The target is a bacterial 2-isopropylmalate synthase LeuA allosteric (dimerisation) domain-containing protein.

Target sequence: MEAGSRQSSFYEAEAPQASRELAELRAAHDYHAPFVVVRRRVIDDSYEGRMTIDATVVIQVGNVEETEAARGVGVVNALDLALRKALLKYFPYLESVRVIETYTHGSGDSTEAEIVSVKKFSDGNQTWTTLSKSTNTVEAGWKSLLDGYEWRIVMENLRARRAANNPKLSRR

Starting minibinder sequence: MRTIPIDGGDPVPLTDIEEFERDGLRVYRGTLDDGRPAIAVQTPDRSSSLIVVLPDDITPEDAIRRFAALRARR

Backbone model:
């Protein structure tokens, strides 16, 4: 690839680096996702002016399924809480990870409207940002959230593999 | 506790809410359930929203600039 691409596409020029890095990794034929969401379920219940939102998330890590549930104040919030319970069993370093910014665009006057979700994460030492789009607001928020956790896990695994493959580097 | 409706997104529960209008935008400043301060910025029609969990020293003006930058990139 000789020329720097002069792509003026808003999405390619504005895509957060974590989203681009993850897309490149996923395109490799030997990529193995560190977890896969098998199922998500949300019950949004309202009774006599009381509202509860309960989520159940099933993930698969290797050959193991983990089911967790949580109550939140919103749909993506409840899903995040349930997802964290499951992920922390396998990736305890995620405990420090927090979403510190959420940007959402796309009012749903039309079922064909594109929803943009941008989330910025911090683990206390670094930040990273993910972007997802969908015609469904929950799906957009959920995808950007999932990508944020996946990016952090994959970067941890790459760091560990580099240290294992070159012990002189890991001693520094 | 007050939930701030984000059109097309999750409501955000904030306590100790200060609500005002700045530069034609709705601004909410409050405290999340875990005690962290936050600012939310929305368009009046609520089609775009930004929620930032803040260090204590970020101003509403900084949140508005960040919101505008995010809107311009889409």

All structures and binding outcomes here are computed predictions rather than measurements.

## Trial 1: position 71

Swapping arginine 71 to glutamate in the binder's helix is predicted to be very damaging. The arginine rests against target Tyr103, whereas the glutamate hydrogen-bonds to it. The binder also shifts, bringing its Ile6 against target Thr104. These contacts do not explain so large a setback, and the starting design stays.

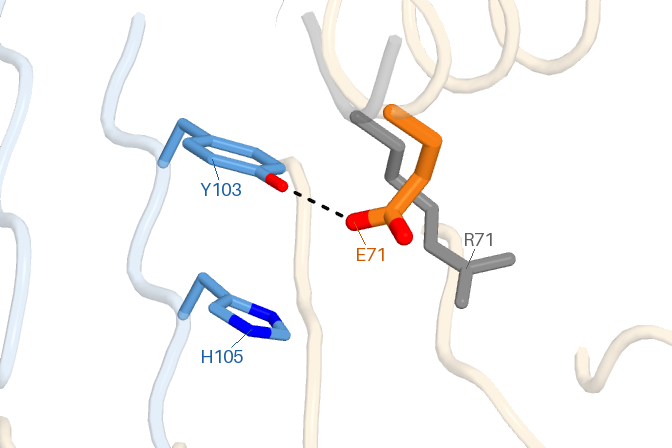
Arginine 71 to glutamate beside target Tyr103 and His105, with the old side chain gray, the new one orange and target residues blue. The close-ups each come from a single predicted structure, whose polar contacts are dashed; some don't hold up in repeat predictions, and the text doesn't count them.

## Trial 2: position 53

With valine 53 to tyrosine, just past the binder's sixth strand, predicted binding is much stronger. Both residues make a backbone hydrogen bond with target Ile100 and lie against it, but tyrosine also reaches target Val99. The binder repositions, adding contacts from its Ile6, Ser47 and Ser48 to target Thr104, His105 and Tyr103, respectively. The larger ring plausibly covers more nonpolar surface and seats the strand better. This becomes the best design so far.

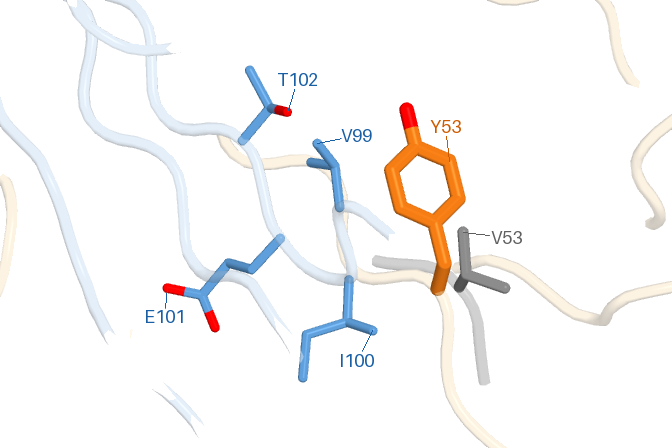
Valine 53 to tyrosine, with target Val99, Ile100, Glu101 and Thr102.

## Trial 3: position 48

Serine 48 to asparagine, in the sixth strand, is predicted to be tolerated, with no clear gain. Serine hydrogen-bonds to target His105. Asparagine bonds to target Tyr103 instead and touches both rings, while binder Ser47 loses its backbone bond to His105. It looks like an even trade, and the swap is not kept.

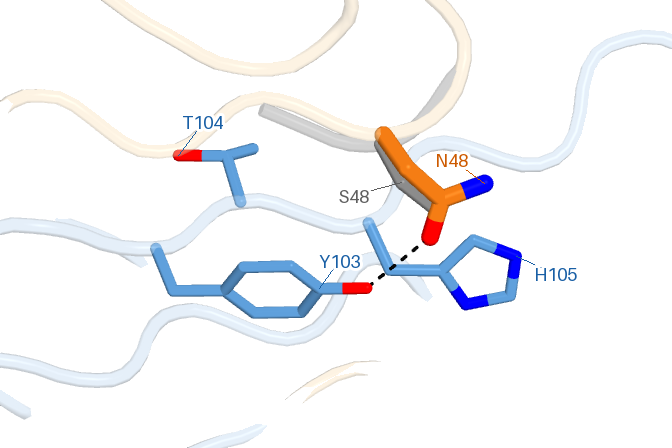
Serine 48 to asparagine, with target Tyr103, Thr104 and His105.

## Trial 4: positions 48, 50 and 70

Serine 48 to alanine and leucine 50 to phenylalanine in the sixth strand, plus leucine 70 to alanine in the helix, are together predicted to diminish binding. Lacking a hydroxyl, Ala48 loses the hydrogen bond to target His105. Phe50 still meets target Glu101 and Tyr103, and Ala70 still meets Tyr103, but binder Arg66 no longer lies closely against Glu101. Either loss could matter, though no swap is isolated. All three are dropped.

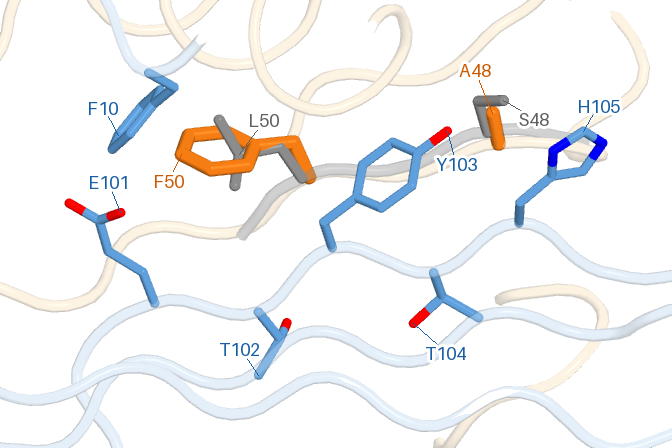
Leucine 50 to phenylalanine and serine 48 to alanine, with target Phe10 and Glu101 through His105.

## Trial 5: position 11

Changing proline 11 to isoleucine, in a loop near the binder's N-terminus, is predicted to be harmful. Either residue only grazes target Val73. Binder Asp7 and Arg74 gain polar contacts, while binder Ile6 leaves target Thr104. The contacts give no clear explanation, though proline's rigidity may help shape the loop. Proline stays.

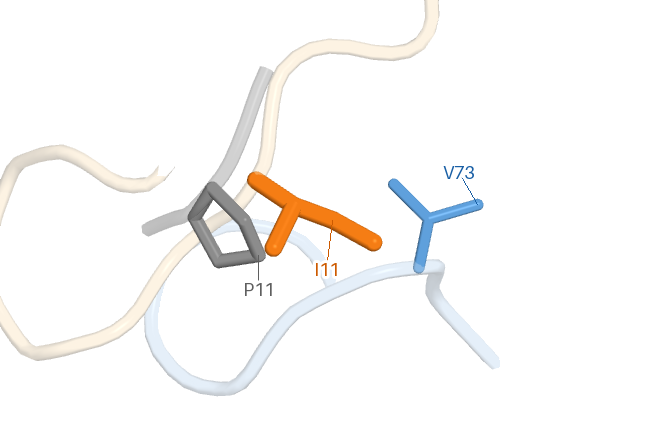
Proline 11 to isoleucine, near target Val73.

## Trial 6: position 51

Predicted binding is weaker with isoleucine 51 to phenylalanine, in the sixth strand. The backbone hydrogen bond to target Thr102 survives, so the contacts show no cause. A beta-branched side chain may simply suit this strand better than a bulky ring. Isoleucine is retained.

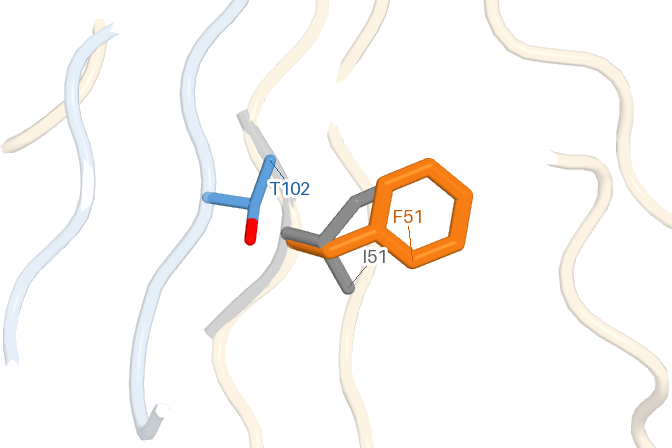
Isoleucine 51 to phenylalanine, opposite target Thr102.

## Trial 7: position 66

Arginine 66 to phenylalanine, in the helix, is predicted to diminish binding sharply. Arginine lies along target Glu101 and forms a salt bridge with it, despite the nearby positive charge of target Lys120. With phenylalanine, the binder cannot be placed reliably. A neutral ring cannot replace that charge pairing, which is a likely cause, and the swap is discarded.

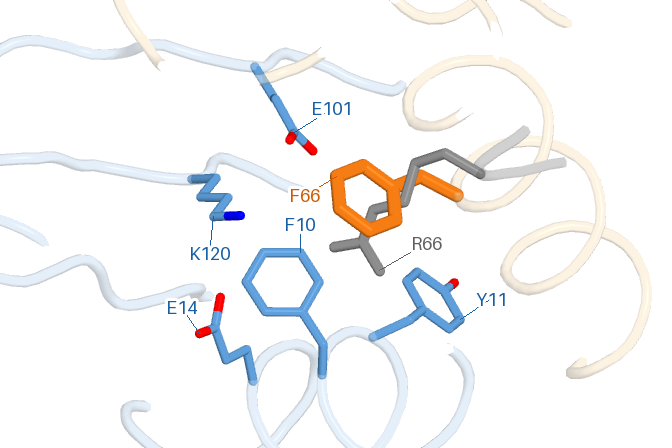
Arginine 66 to phenylalanine, with target residues including Glu101 and Lys120.

## Trial 8: positions 6, 8 and 65

Isoleucine 6 to leucine and glycine 8 to asparagine in the N-terminal loop, with arginine 65 to valine in the helix, are predicted to be harmless but no improvement. In a shifted pose, Asn8 hydrogen-bonds to target Thr104, Ser117 and Lys119, where glycine made only glancing contacts, and binder Asp7 forms a salt bridge with Lys119. However, Leu6 eases away from Thr104, and binder Ser47 loses its bond to target His105. Position 65 has no lasting contact either way. The new bonds may only repay these losses and the cost of shedding water. None of the swaps is kept.

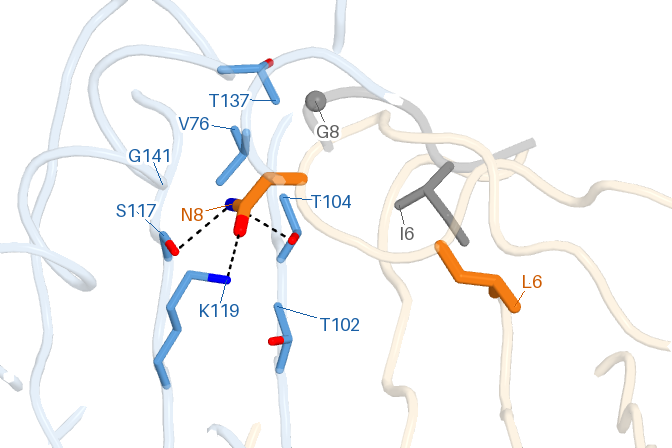
Glycine 8 to asparagine and isoleucine 6 to leucine near target Thr104, Ser117 and Lys119, with the old binder overlaid on the new pose.

## Trial 9: positions 9, 51 and 66

A variant combining glycine 9 to tyrosine in the loop, isoleucine 51 to asparagine in the strand and arginine 66 to isoleucine in the helix is expected to be a much weaker binder. It has no dependable modelled placement. Removing the salt bridge to target Glu101 echoes trial 7, but added bulk near target Thr104 or a poorer strand former opposite Thr102 could also contribute. The best design so far is unchanged.

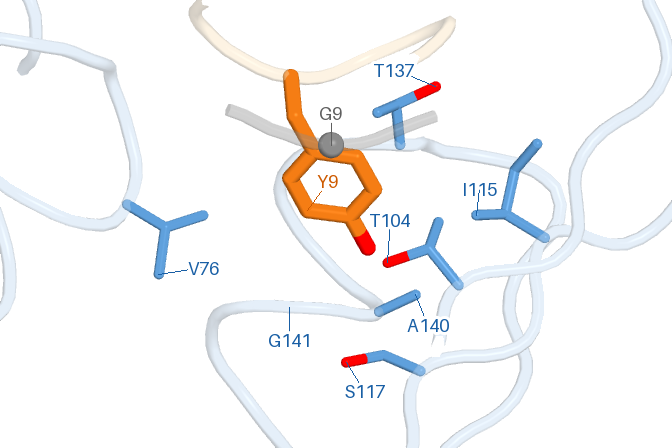
Glycine 9 to tyrosine, overlaid on the earlier pose near target Thr104 and Thr137.

## Trial 10: positions 9, 71 and 73

Glycine 9 to aspartate in the loop, together with arginine 71 to glutamate and arginine 73 to alanine in the helix, is predicted to boost binding. Where glycine only brushed the target, Asp9 sits against target Thr104, hydrogen-bonds to it and forms a salt bridge with target Lys119. Glu71 hydrogen-bonds to target Tyr103, and binder Arg74 now bonds to both Tyr103 and target His105. Ala73 gives up a faint contact with target Tyr11, and binder Ile6 leaves Thr104.

The new charge pair is an appealing explanation, but the swaps share the credit. Glu71 alone is predicted to be very damaging in trial 1, so its effect may depend on context or be outweighed here. All three carry forward into the best design so far.

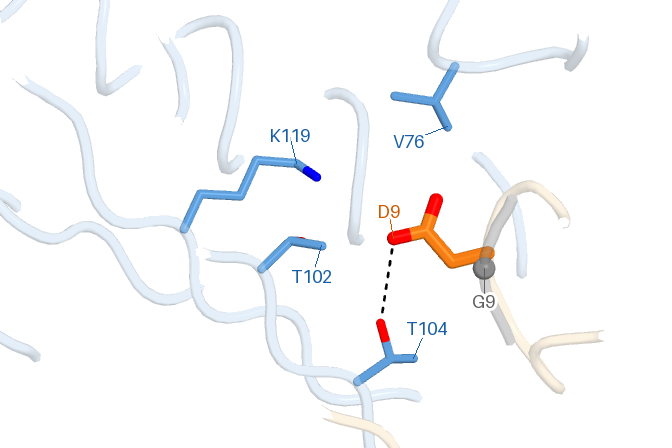
Glycine 9 to aspartate, with target Val76, Thr102, Thr104 and Lys119.

## Trial 11: positions 9, 50 and 53

Predicted binding is far weaker after swapping aspartate 9 to leucine, leucine 50 to proline and tyrosine 53 to arginine. No reliable complex emerges. Leu9 cannot pair with target Lys119, proline tends to disrupt a strand, and Arg53 puts a charge where a ring lay against target Ile100. Any of these could be responsible, and none is kept.

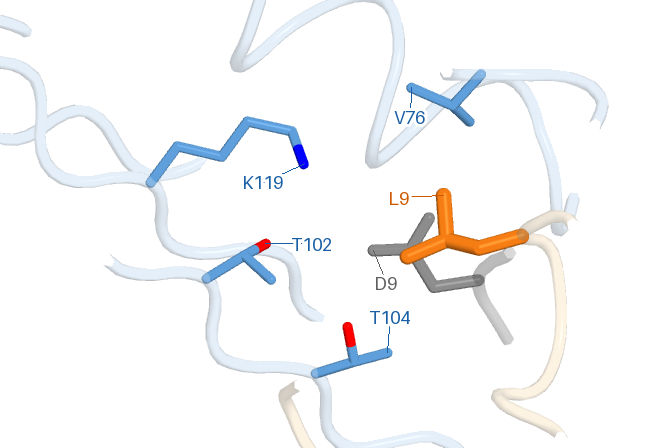
Aspartate 9 to leucine, overlaid on the earlier pose near target Thr104 and Lys119.

## Trial 12: position 7

Aspartate 7 to glycine, in the N-terminal loop, is predicted to be damaging. Neither residue does more than skim the target around Thr104, but binder Asp9 loses its hydrogen bond to that threonine. Glycine may loosen the loop that presents Asp9, so the effect could be indirect. Asp7 stays.

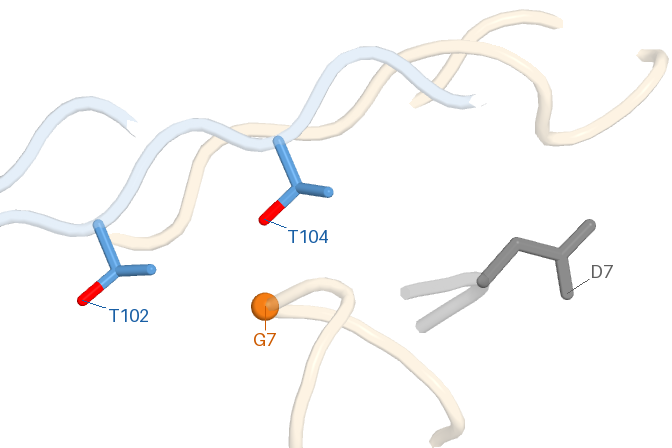
Aspartate 7 to glycine near target Thr102 and Thr104, with the old binder overlaid on the new pose.

## Trial 13: positions 11, 54 and 66

Two loop swaps, proline 11 to aspartate and leucine 54 to phenylalanine, join arginine 66 to leucine in the helix, and the set is predicted to be very harmful. Beforehand, Pro11 has no steady partner, Leu54 contacts target Ile100 and Arg66 pairs with target Glu101. Afterward, the binder's position is uncertain. Losing Arg66 is the leading suspect given trial 7, though the other swaps may add to it. The variant is set aside.

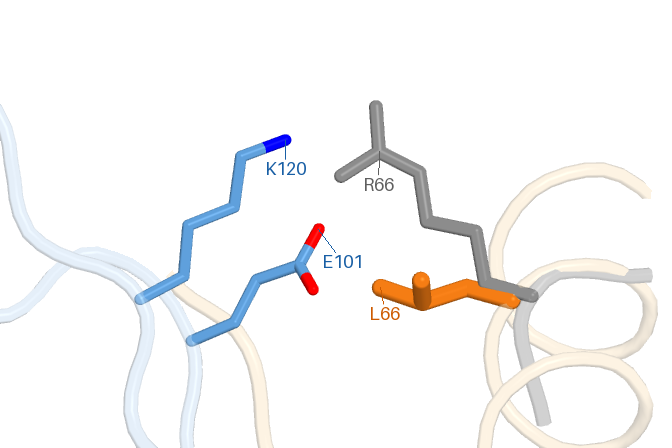
Arginine 66 to leucine, overlaid on the earlier pose beside target Glu101 and Lys120.

## Trial 14: positions 48, 53 and 74

Serine 48 to valine, tyrosine 53 to tryptophan and, at the C-terminus, arginine 74 to histidine are expected to make a weaker binder. Trp53 spreads across target Val99 through Thr102. However, Val48 and His74 offer only packing, where their predecessors both hydrogen-bonded to target His105 and Arg74 also bonded to target Tyr103. Binder Ser47, Val52 and Phe67 lose contacts too, while Asp7 gains some. The added surface apparently fails to cover the losses, and the swaps are dropped.

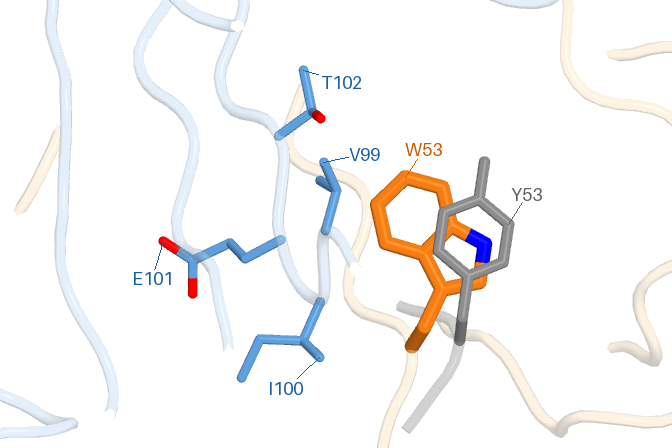
Tyrosine 53 to tryptophan, along target Val99 through Thr102.

## Trial 15: position 49

Serine 49 to arginine, in the sixth strand, is predicted to diminish binding. Its backbone still pairs with target Thr104, but binder Asp9 loses the salt bridge to target Lys119, and binder Ser47 loses its bond to target His105. A long, positive side chain here might compete for Asp9 or crowd its loop. Serine remains.

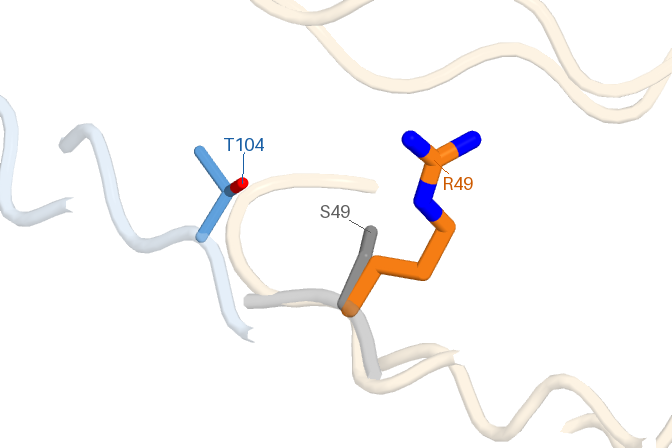
Serine 49 to arginine, opposite target Thr104.

## Trial 16: position 54

Predicted binding is essentially unchanged by leucine 54 to alanine, in the loop after the sixth strand. Leucine touches target Ile100 and shares a backbone hydrogen bond with it, while alanine makes no persistent contact. Those interactions seem dispensable, perhaps because binder Tyr53 also holds Ile100. The swap is not carried forward.

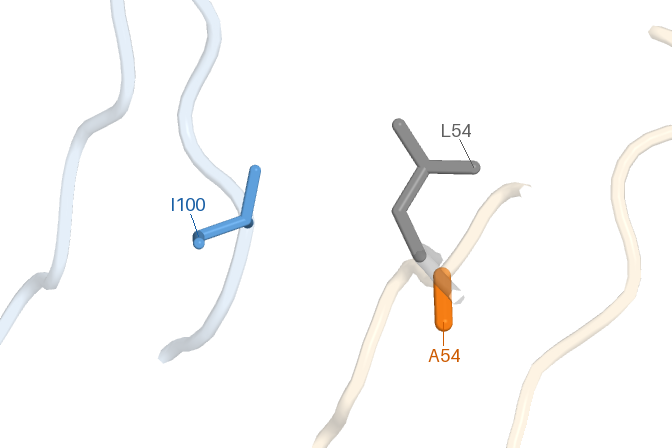
Leucine 54 to alanine, beside target Ile100.

## Trial 17: positions 52, 70 and 71

Valine 52 to proline in the strand, with leucine 70 to phenylalanine and glutamate 71 to arginine in the helix, is predicted to be highly damaging. Pro52 largely loses valine's contact with target Glu101, Arg71 gives up the hydrogen bond to target Tyr103, and binder Asp9 loses its bond to target Thr104. Phe70 keeps Tyr103 and adds target Val118, and binder Ala73 reaches target Glu14. Strand distortion by proline is a plausible cause, but it is not tested alone. The best design so far stands.

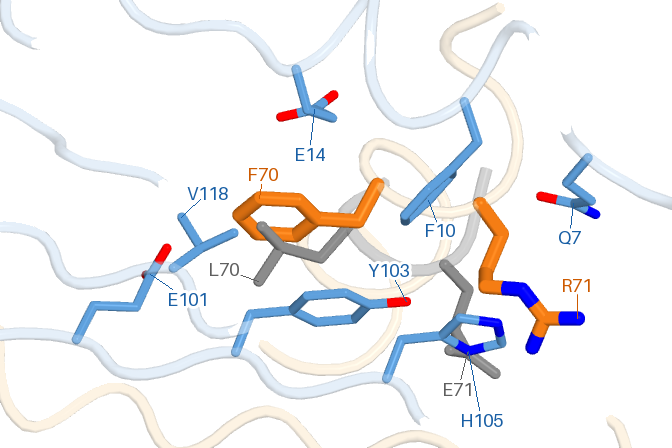
Leucine 70 to phenylalanine and glutamate 71 to arginine, with target residues including Tyr103, His105 and Val118.

## Trial 18: position 7

Lengthening aspartate 7 to glutamate in the N-terminal loop is predicted to be tolerated, leaving binding about level. Aspartate hardly reaches target Thr104, whereas Glu7 makes a backbone hydrogen bond with it and touches target Gly106. Binder Asp9 loses its own bond to Thr104, so the changes may cancel. Aspartate is kept.

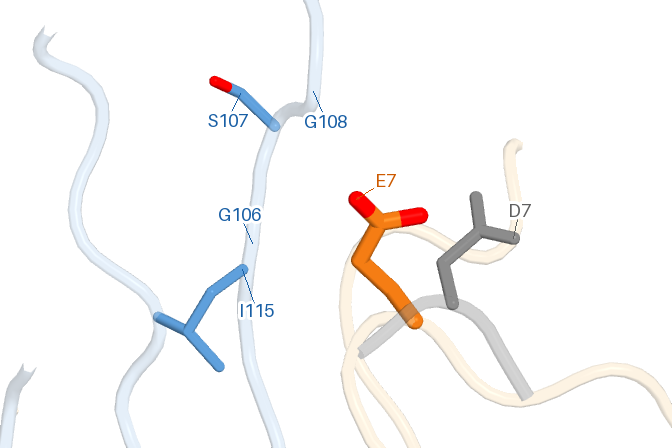
Aspartate 7 to glutamate, with target Gly106, Ser107, Gly108 and Ile115.

## The overall design and what the target favors

The best design overall comes from trial 10, and its predicted binding is much stronger than the start's, with a confidently modelled interface. It carries glycine 9 to aspartate, valine 53 to tyrosine, arginine 71 to glutamate and arginine 73 to alanine.

Final sequence: MRTIPIDGDDPVPLTDIEEFERDGLRVYRGTLDDGRPAIAVQTPDRSSSLIVYLPDDITPEDAIRRFAALEAAR

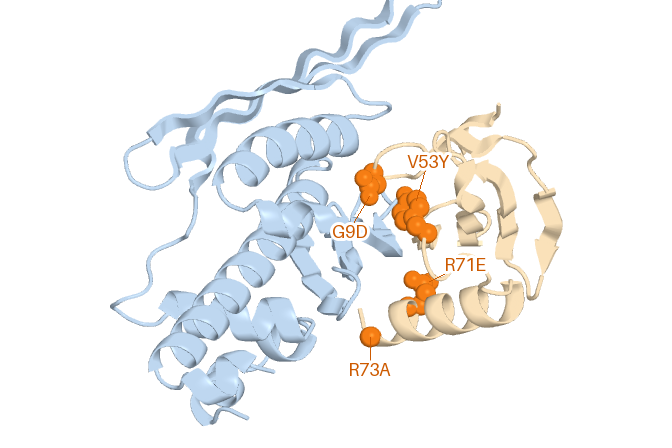
The final complex, with the target pale blue, the binder pale orange and side chains that differ from the start as orange spheres.

The predictions favor a binder whose residues 47 to 53 pair, backbone to backbone, with target Ile100 through Gly106. Along that stretch they prefer a hydrogen-bonding side chain at 48, serine over arginine at 49, isoleucine over phenylalanine at 51 and, most clearly, tyrosine over valine at 53. Neighboring position 54 can be small.

From the helix and tail, they favor Arg66 against target Glu101, nonpolar Phe67 and Leu70 around target Tyr103, and Arg74 bonding to Tyr103 and target His105. In the N-terminal loop, the favored design has Asp9 facing target Lys119 and Asp10, never varied, bonding to the backbone of target Val75 through Asn77. Asp9, Glu71 and Ala73 are supported only as a set.

The predictions argue against hydrophobic replacements for Arg66, glycine at 7, replacing Pro11 and, judging from combined swaps, proline within the pairing strand. They also give little reason to add contacts at the expense of existing hydrogen bonds and charge pairs.